Biochemist: The surface in question is a patch of strand, helix and loop on a bacterial glutaredoxin, and the binder is a nanobody.

The target sequence is MADTVLALLDGVDEMLVAKGKNIQRYDLGRERPDDDELRGLMLGRSGKLRAPTIRQGNRLLVGYNQDLVAELL

The starting nanobody is QLQLVESGGGLVQAGGSMRLSCAASGFSSIALMGWHRQAPGKQRELVAKIFDGNPFIDDSVKGRFTISRDNTKNTVYLQMNSLKVEDTAVYYCAAIDLSGSIDFAYWGQGTQVTVSS

Here is the predicted structure of the unmutated complex.
């Protein structure tokens, strides 16, 4: 999973990651975190993709909170 | 096979009402359903969505449109009241299913709503 998870970012310009009640926004075209940081953002403790992970156009939304729901659709 | 099928569109006079339906088939755990619309020459825009029973209605149609969902039929409805000519558009159903490792938004083919003055 760790080596394959980054392929999910192909064509992704922005990643939104739920952290508690907040959303962290990453512009992958301008200031992309390194691969280990990206894996830490996308994978849970089990080494599996955080649930939910949703692709919507050129955006990837990782994890769940109410503010992230407002970004869906 | 995952499929969203819209129905209920057509011609209606301004001030009238119309109810759109969107039936989802092949989905196992739909978390979010909604409606977008696209008027001629315009970008597709959100109209309404419903997540875990909680509706969201865009400000442009608030007070006139409502959204509801029948979980036993995996069907979402858009009730449109006090219709205006500017509501004329193709209305698209959208859904997100949380059954895979990564999930995607799915879209229907759209249904035309035409509001005449």
């Amino acid at each position: 999973m760790a080596d394959t998870v980054l392929a999910l970012l192909d064509g992704v310009d922005e990643m939104l990651v739920a952290k508690g009640k907040n959303i962290q926004r990453y512009d992958l075209g301008r200031e992309r975190p390194d691969d280990d940081e990206l894996r830490g953002l996308m994978l849970g403790r089990s080494g599996k993709l955080r649930a939910p992970t949703i692709r919507q156009g050129n955006r990837l939304l990782v994890g769940y909170n109410q503010d992230l729901v407002a970004e869906l659709l | 096979q995952l499929q969203l099928v819209e129905s209920g569109g057509g011609l209606v006079q301004a001030g009238g009402s119309m109810r759109l339906s969107c039936a989802a088939s092949g989905f196992s755990s739909i978390a979010l359903m909604g409606w977008h619309r696209q008027a001629p020459g315009k970008q597709r825009e959100l109209v309404a969505k419903i997540f875990d029973g909680n509706p969201f209605i865009d400000d442009s149609v608030k007070g006139r449109f409502t959204i509801s969902r029948d979980n036993t039929k995996n069907t979402v409805y858009l009730q449109m009241n006090s219709l205006k000519v500017e509501d004329t558009a193709v209305y698209y159903c959208a859904a997100i299913d949380l059954s895979g490792s990564i999930d995607f938004a799915y879209w229907g083919q759209g249904t035309q709503v035409t509001v005449s003055s």

How should I read the comparisons?

Structural biologist: Every structure and outcome reflects how a prediction model sees the interface, and none is a laboratory measurement. Each variant is compared with the parent, the best design so far. Numbering runs sequentially along each chain, without an antibody scheme. Swaps are always in the binder, and the residues they touch belong to the target.

Biochemist: Take Lys49 to Leu in CDR2, with Ala94 to Glu and Phe104 to Ile in CDR3. What happens?

Structural biologist: The starting design has no reliable placement, so I can't assign the old contacts. The modelled interaction gets weaker. The variant doesn't settle anywhere either, leaving no contacts to explain why.

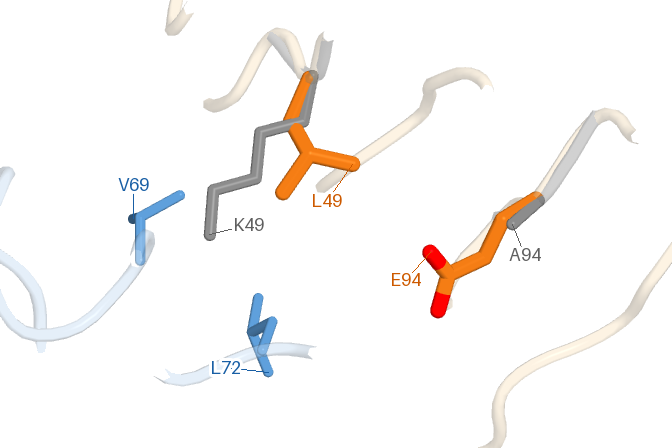
Lys49 to Leu and Ala94 to Glu near target Val69 and Leu72, with the old binder overlaid on the new pose, old side chains gray, new ones orange and target residues blue. Dashes in these pictures mark polar contacts in a single prediction; the text follows the consensus of the predictions, so the two can differ.

Biochemist: What about Leu32 to Val in CDR1 and Ser101 to Pro in CDR3?

Structural biologist: Again the old contacts are undefined. This variant is predicted to bind more tightly and becomes the parent. Val32 rests against target Leu72 and Leu73, while Pro101 grazes target Leu49 and Thr53. Valine may fit more neatly, or proline may steady CDR3.

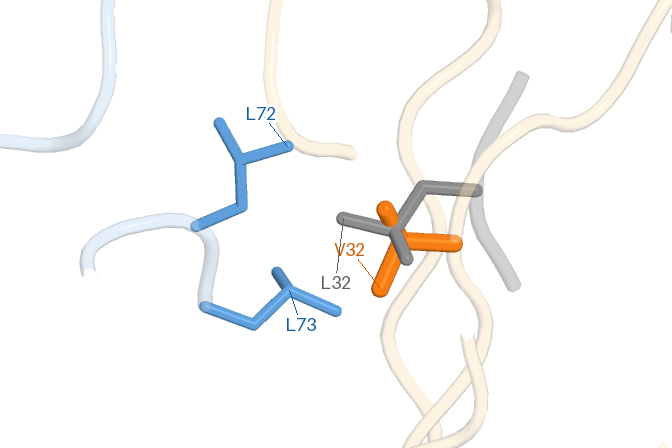
Leu32 to Val beside target Leu72 and Leu73.

Biochemist: And Asp52 to Ser in CDR2, plus Ile102 to Leu, Asp103 to Asn and Ala105 to Pro in CDR3?

Structural biologist: Asp52 has no consistent partner, and Ile102 touches target Leu8 and Thr53. Asp103 makes backbone hydrogen bonds with Thr53 and Arg55 on the target strand, as Ala105 does with Arg55. The set is computed to be favorable and is carried forward. Leu102 meets target Leu49 and Thr53, Asn103 adds a bond to the Thr53 backbone, and Pro105 trades the backbone bond for packing against Gln56. Ser52 stays free. Binder His36 now reaches Leu73, and binder Phe51 reaches Gln66 and Ala70, so broader packing may explain the gain.

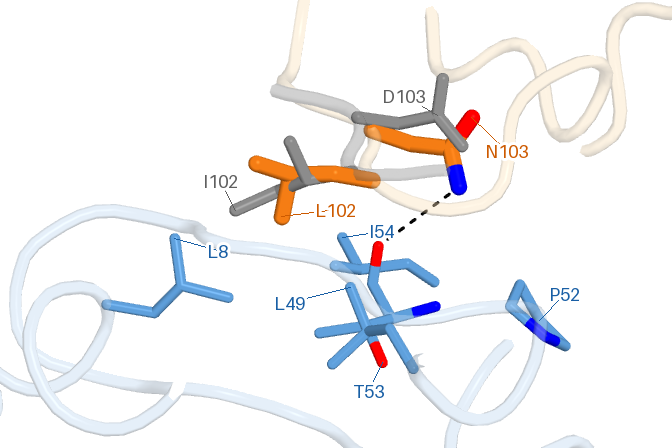
Asp103 to Asn and Ile102 to Leu among target Leu8, Leu49 and Thr53.

Biochemist: How do Ala95 to Leu and Ile96 to Glu fare in CDR3?

Structural biologist: Ala95 brushes target Leu73, and Ile96 nestles against Ile54, Leu72 and Leu73. The pair is predicted to destabilize the complex greatly, and no dependable pose remains. A carboxylate among those hydrophobic side chains is probably costly, though the larger leucine could also crowd them.

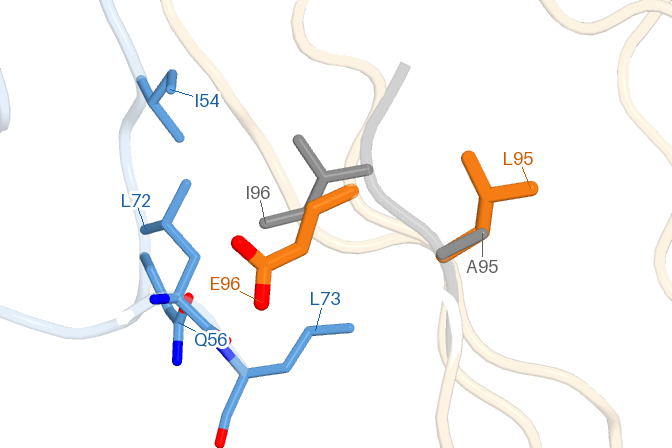
Ile96 to Glu and Ala95 to Leu, overlaid on the parent's pose near target Ile54, Leu72 and Leu73.

Biochemist: What of Ser29 to Asp in CDR1, with Leu102 to Tyr and Asn103 to Ala?

Structural biologist: Ser29 has no lasting contact, Leu102 touches target Leu49 and Thr53, and Asn103 bonds to Thr53 and Arg55. The modelled interaction gets much stronger, making this the parent. Tyr102 spans target Leu8, Leu49, Thr53 and Arg55. Ala103 keeps the backbone pairing and packs against Ile54, while Asp29 finds no partner. Binder Pro105 gains Leu73, and binder Phe104 loses its packing against Arg55. The broad ring and small methyl group plausibly suit this strand, but their contributions aren't separated.

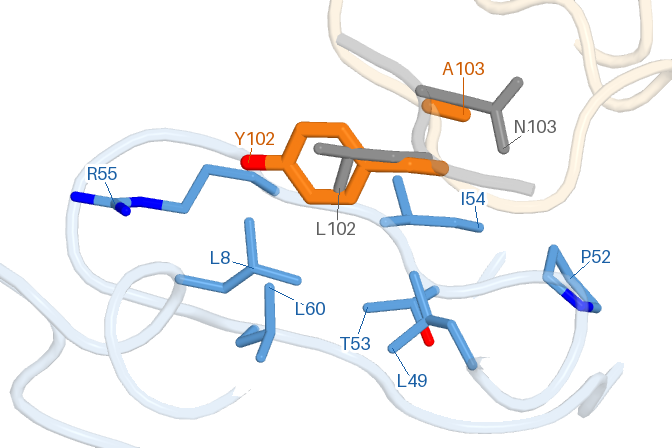
Leu102 to Tyr and Asn103 to Ala with target Leu8, Leu49, Thr53, Ile54 and Arg55.

Biochemist: Consider Phe51 to Ser and Phe56 to Tyr in CDR2, with Pro101 to Val and Pro105 to Val.

Structural biologist: Phe51 covers Gln66, Val69 and Ala70 on a target helix, while Phe56 has no regular partner. Pro101 pairs with the Thr53 backbone, and Pro105 touches Gln56 and Leu73. Predicted binding is far weaker, with no settled placement. Losing the ring's packing and the prolines' rigidity could both matter.

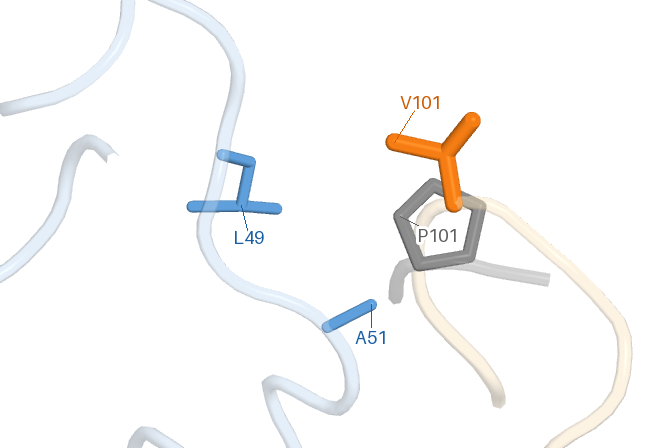
Pro101 to Val, superposed on the parent's pose near target Leu49 and Ala51.

Biochemist: And Phe51 to Ile, Ala103 to Gly and Phe104 to Tyr?

Structural biologist: Phe51 lies on the target helix, Ala103 against Ile54, and Phe104 only skims Arg55. This combination is computed to be highly unfavorable. The pose becomes uncertain, perhaps because isoleucine covers less helix and glycine loosens the paired backbone.

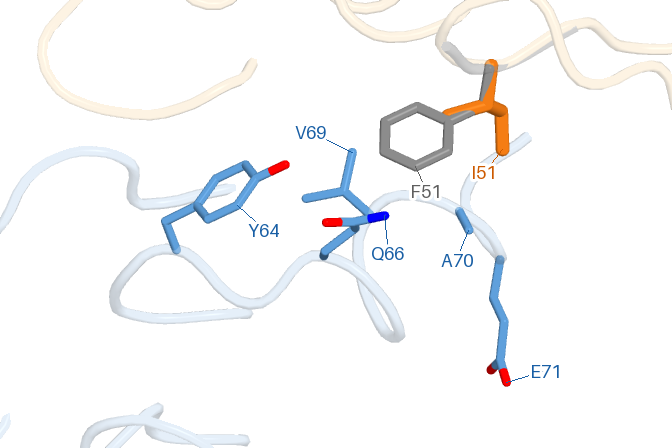
Phe51 to Ile, overlaid on the parent's pose by target Gln66, Val69 and Ala70.

Biochemist: What comes of Lys49 to Arg, Tyr102 to Val, Phe104 to Leu and Pro105 to Leu?

Structural biologist: Binder Lys49 hydrogen-bonds to the backbone of target Ala70, Glu71 and Leu72 and leans on Leu73. Tyr102, Phe104 and Pro105 lie along the target strand. The modelled interaction weakens sharply, leaving no trustworthy contacts. Valine lacks tyrosine's reach, and arginine may not reproduce lysine's bonding geometry.

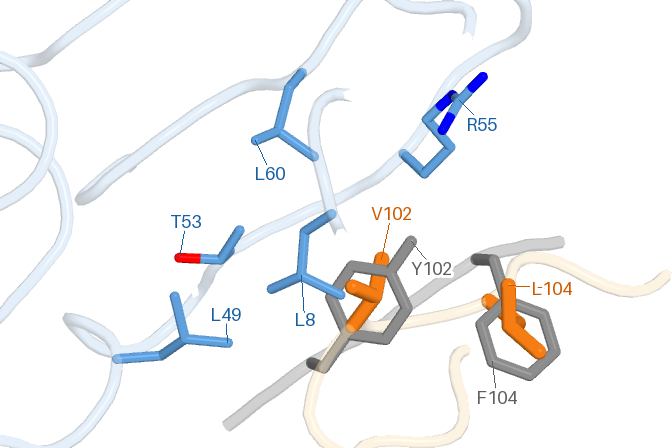
Tyr102 to Val and Phe104 to Leu near target Leu8, Leu49, Thr53 and Arg55.

Biochemist: How about Gly34 to Met in CDR1, Phe51 to Trp, and Leu98 to Ile in CDR3?

Structural biologist: Gly34 just reaches target Leu73, Phe51 covers the helix, and Leu98 contacts Pro52, Ile54 and Tyr64. The variant is predicted to bind much more weakly and has no clear placement. All the new side chains are hydrophobic, so size or branching is the likelier problem.

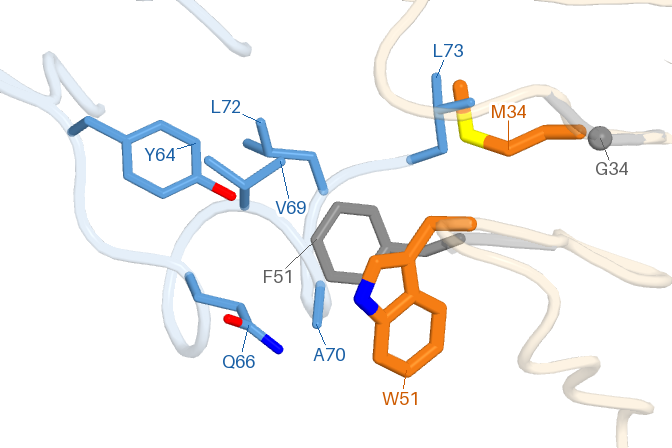
Phe51 to Trp and Gly34 to Met, superposed on the parent's pose near target Val69, Ala70 and Leu73.

Biochemist: And Ala31 to Val in CDR1, Gly34 to Trp and Tyr102 to Trp?

Structural biologist: Ala31 grazes target Val69, Gly34 grazes Leu73, and Tyr102 fills its patch around Thr53. These swaps are expected to destabilize the complex severely. No pose is well defined. Each adds bulk, which suggests crowding without showing where.

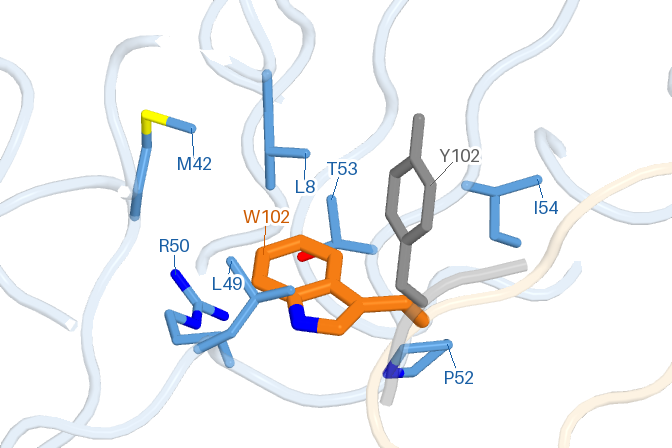
Tyr102 to Trp, overlaid on the parent's pose among target Leu8, Leu49 and Thr53.

Biochemist: What do Ile57 to Tyr in CDR2, Pro101 to Val and Tyr102 to Leu do?

Structural biologist: Ile57 has no stable contact, Pro101 bonds to target Thr53, and Tyr102 touches target Leu8, Leu49, Thr53 and Arg55. The computed effect is strongly unfavorable. Tyr57 stays free, and Val101 keeps the backbone bond while adding target Leu49 and Ala51. Binder Phe104 regains Arg55, but Leu102 retains only Thr53. The added packing apparently can't offset losing the ring, proline's stiffness, or both.

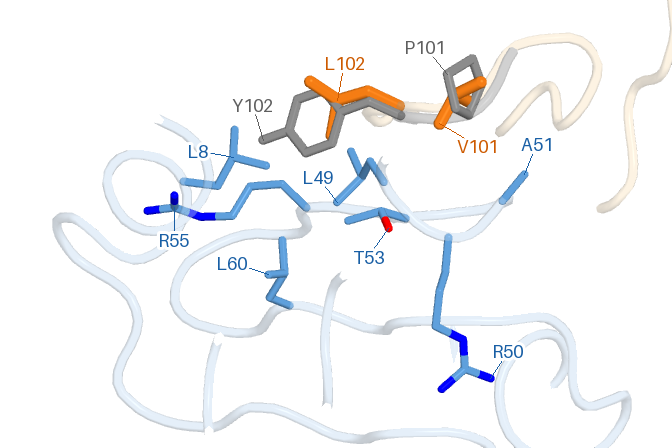
Pro101 to Val and Tyr102 to Leu with target Leu49, Ala51 and Thr53.

Biochemist: Suppose the swaps are Phe51 to Leu and Ala95 to Tyr.

Structural biologist: Phe51 spans target Gln66, Val69 and Ala70, and Ala95 lightly meets Leu73. The modelled interaction gets much weaker. Leu51 holds only Val69, and Tyr95 finds no steady partner. Among other shifts, binder Leu98 loses Tyr64 and binder Ala103 loses Ile54. Reduced helix coverage may be responsible, though tyrosine could also disturb CDR3.

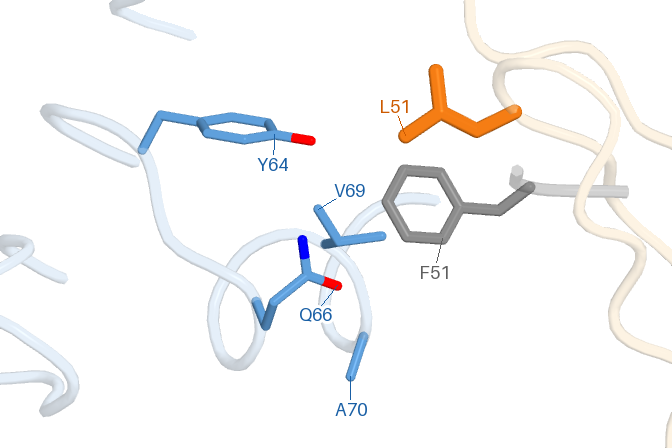
Phe51 to Leu beside target Tyr64, Gln66, Val69 and Ala70.

Biochemist: What about Val32 to Leu, Pro101 to Ser and Ala103 to Asn, which all restore earlier residues?

Structural biologist: Val32 touches target Leu73, while Pro101 and Ala103 pair with the strand. Binding is predicted to be far weaker. Yet the backbone bonds survive, Leu32 adds Leu72, and Asn103 adds a bond to Thr53. The contacts don't explain this result, although a more flexible loop might.

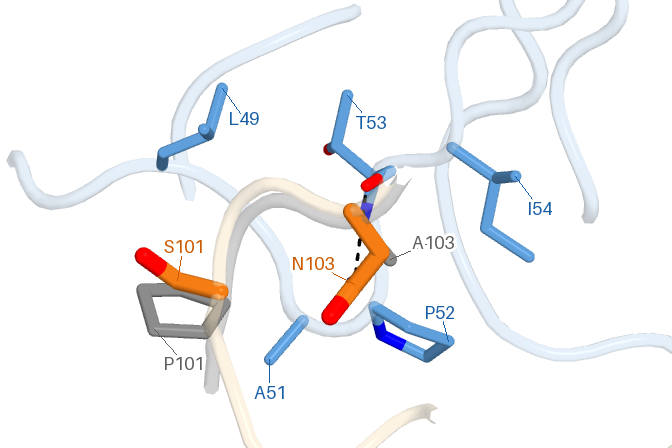
Ala103 to Asn and Pro101 to Ser near target Pro52, Thr53 and Ile54.

Biochemist: And Phe51 to Ser, Pro101 to Ala and Tyr102 to Leu?

Structural biologist: The old rings cover the target's helix and strand, and Pro101 bonds to Thr53. The set is computed to be unfavorable. Ala101 preserves that bond, but Ser51 merely brushes Val69, and Leu102 keeps only target Leu49 and Thr53. Lost aromatic packing is a reasonable explanation.

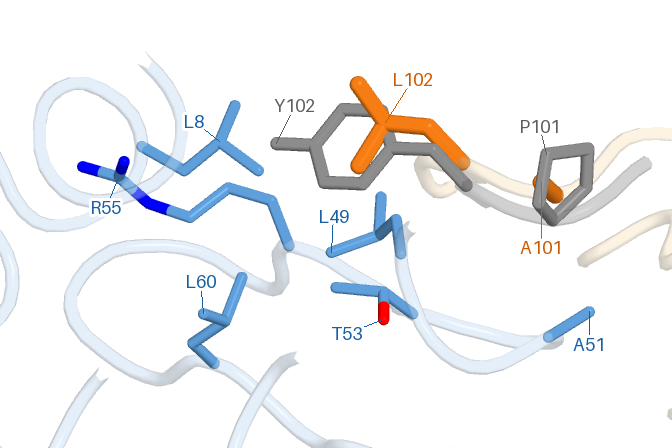
Tyr102 to Leu and Pro101 to Ala with target Leu8, Leu49, Thr53 and Arg55.

Biochemist: How do Val32 to Leu, Tyr102 to Ile and Ala103 to Gly compare?

Structural biologist: Val32 meets target Leu73, Tyr102 the patch around Thr53, and Ala103 Ile54. The prediction is a greatly destabilized complex. Ile102 keeps tyrosine's partners and Leu32 adds Leu72, but Gly103 loses Ile54, and binder Phe51 slips from Gln66 and Ala70 toward Tyr64. The missing methyl and altered helix packing may both contribute.

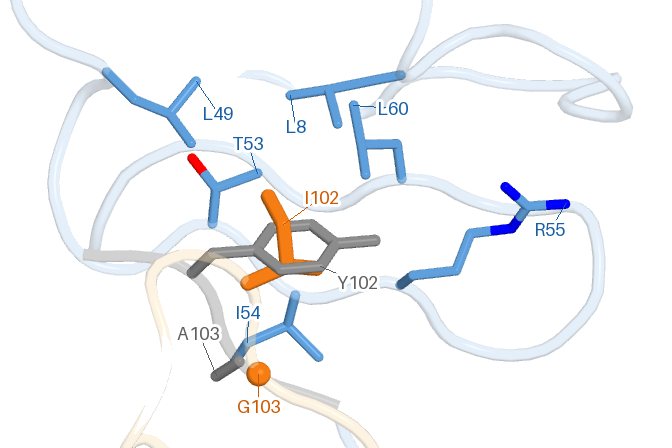
Tyr102 to Ile and Ala103 to Gly by target Thr53, Ile54 and Arg55.

Biochemist: Take Lys49 to Leu, Ala95 to Tyr, Ile96 to Met and Pro101 to Tyr.

Structural biologist: Lys49, Ala95 and Ile96 gather around the target's end at Leu73, and Pro101 bonds to Thr53. The variant is predicted to bind much more weakly, and its pose shifts. Tyr101 bonds to and packs against target Leu8 and Arg55, also touching Leu60. Met96 retains Leu72 and Leu73, while Tyr95 has no firm contact. The binder's new Leu49 touches Ala70 and Leu73 without lysine's hydrogen bonds, and binder Phe51 leaves Gln66 and Val69. Those losses probably outweigh the gains.

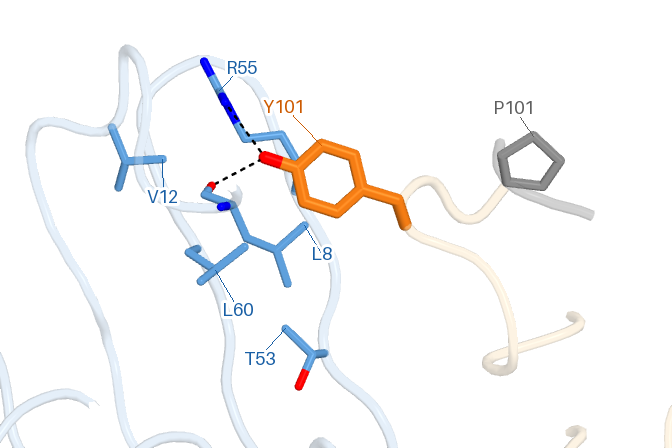
Pro101 to Tyr near target Leu8, Arg55 and Leu60, with the old binder overlaid on the new pose.

Biochemist: What follows from Gly34 to Thr, Phe51 to Pro, Leu98 to Thr and Phe104 to Thr?

Structural biologist: Phe51 sits on the helix and Leu98 against target Pro52, Ile54 and Tyr64, while Gly34 and Phe104 skim Leu73 and Arg55 respectively. The modelled interaction becomes far weaker, with no reliable placement. Hydrophobic packing is presumably lost, and proline may distort CDR2.

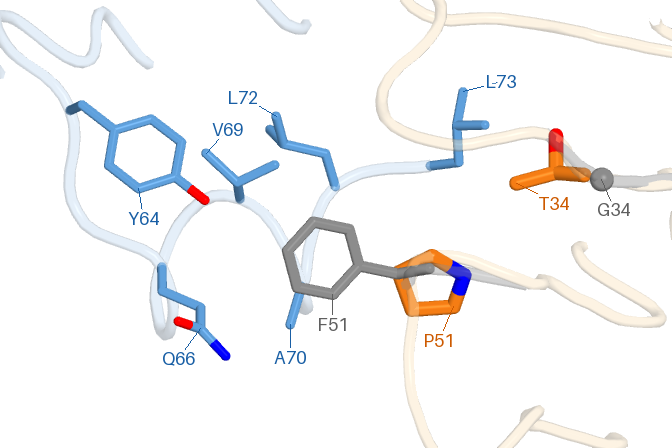
Phe51 to Pro and Gly34 to Thr, superposed on the parent's pose near target Gln66, Val69 and Leu73.

Biochemist: And Ala31 to Asn and Met33 to Tyr in CDR1, with Phe51 to Asn and Tyr102 to Phe?

Structural biologist: Ala31 brushes target Val69, Met33 brushes Leu73, and the rings occupy their helix and strand patches. Together the swaps are computed to be very unfavorable, and the pose is unresolved. Polar asparagines may suit the Val69 surface poorly, but this mixture can't tell us whether the Tyr102 hydroxyl matters.

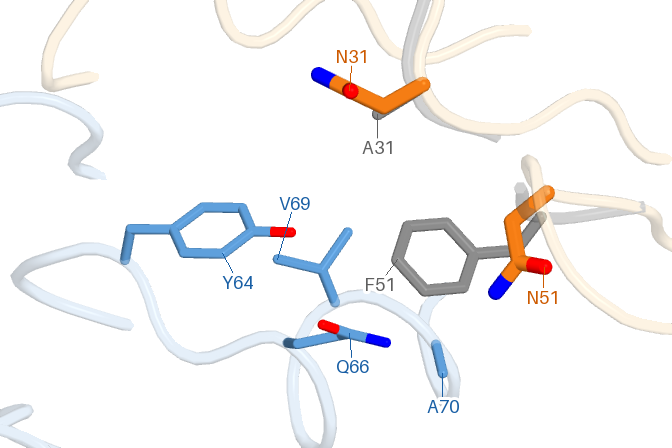
Phe51 to Asn and Ala31 to Asn, overlaid on the parent's pose by target Gln66, Val69 and Ala70.

Biochemist: Which design comes out best overall?

Structural biologist: The parent carrying Asp29, Val32, Ser52, Pro101, Tyr102, Ala103 and Pro105. It has a confidently modelled interface and is predicted to bind far more tightly than the start.

Its sequence is QLQLVESGGGLVQAGGSMRLSCAASGFSDIAVMGWHRQAPGKQRELVAKIFSGNPFIDDSVKGRFTISRDNTKNTVYLQMNSLKVEDTAVYYCAAIDLSGPYAFPYWGQGTQVTVSS

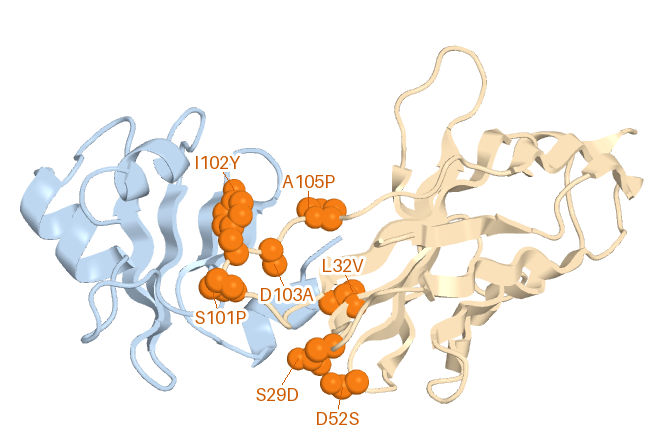
The whole final complex, with the target pale blue, the binder pale orange and side chains that differ from the start as orange spheres.

Biochemist: So what does this target want from a binder?

Structural biologist: The predictions favor a CDR3 that pairs its backbone with target Thr53 and Arg55, using proline at 101, a broad tyrosine at 102 and a small alanine at 103, with Leu98 packing nearby. They favor phenylalanine at binder position 51 against the helix, and lysine at 49 donating hydrogen bonds to the target backbone. Binder Val32, His36, Ala94, Ile96 and Pro105 form a mostly nonpolar cradle for target Leu73.

They disfavor variants with a negative charge at 96, extra bulk at 34 or 95, glycine at 103, or replacements for Phe51 and Tyr102. Because the swaps always come in groups, each of these single-position preferences remains an inference.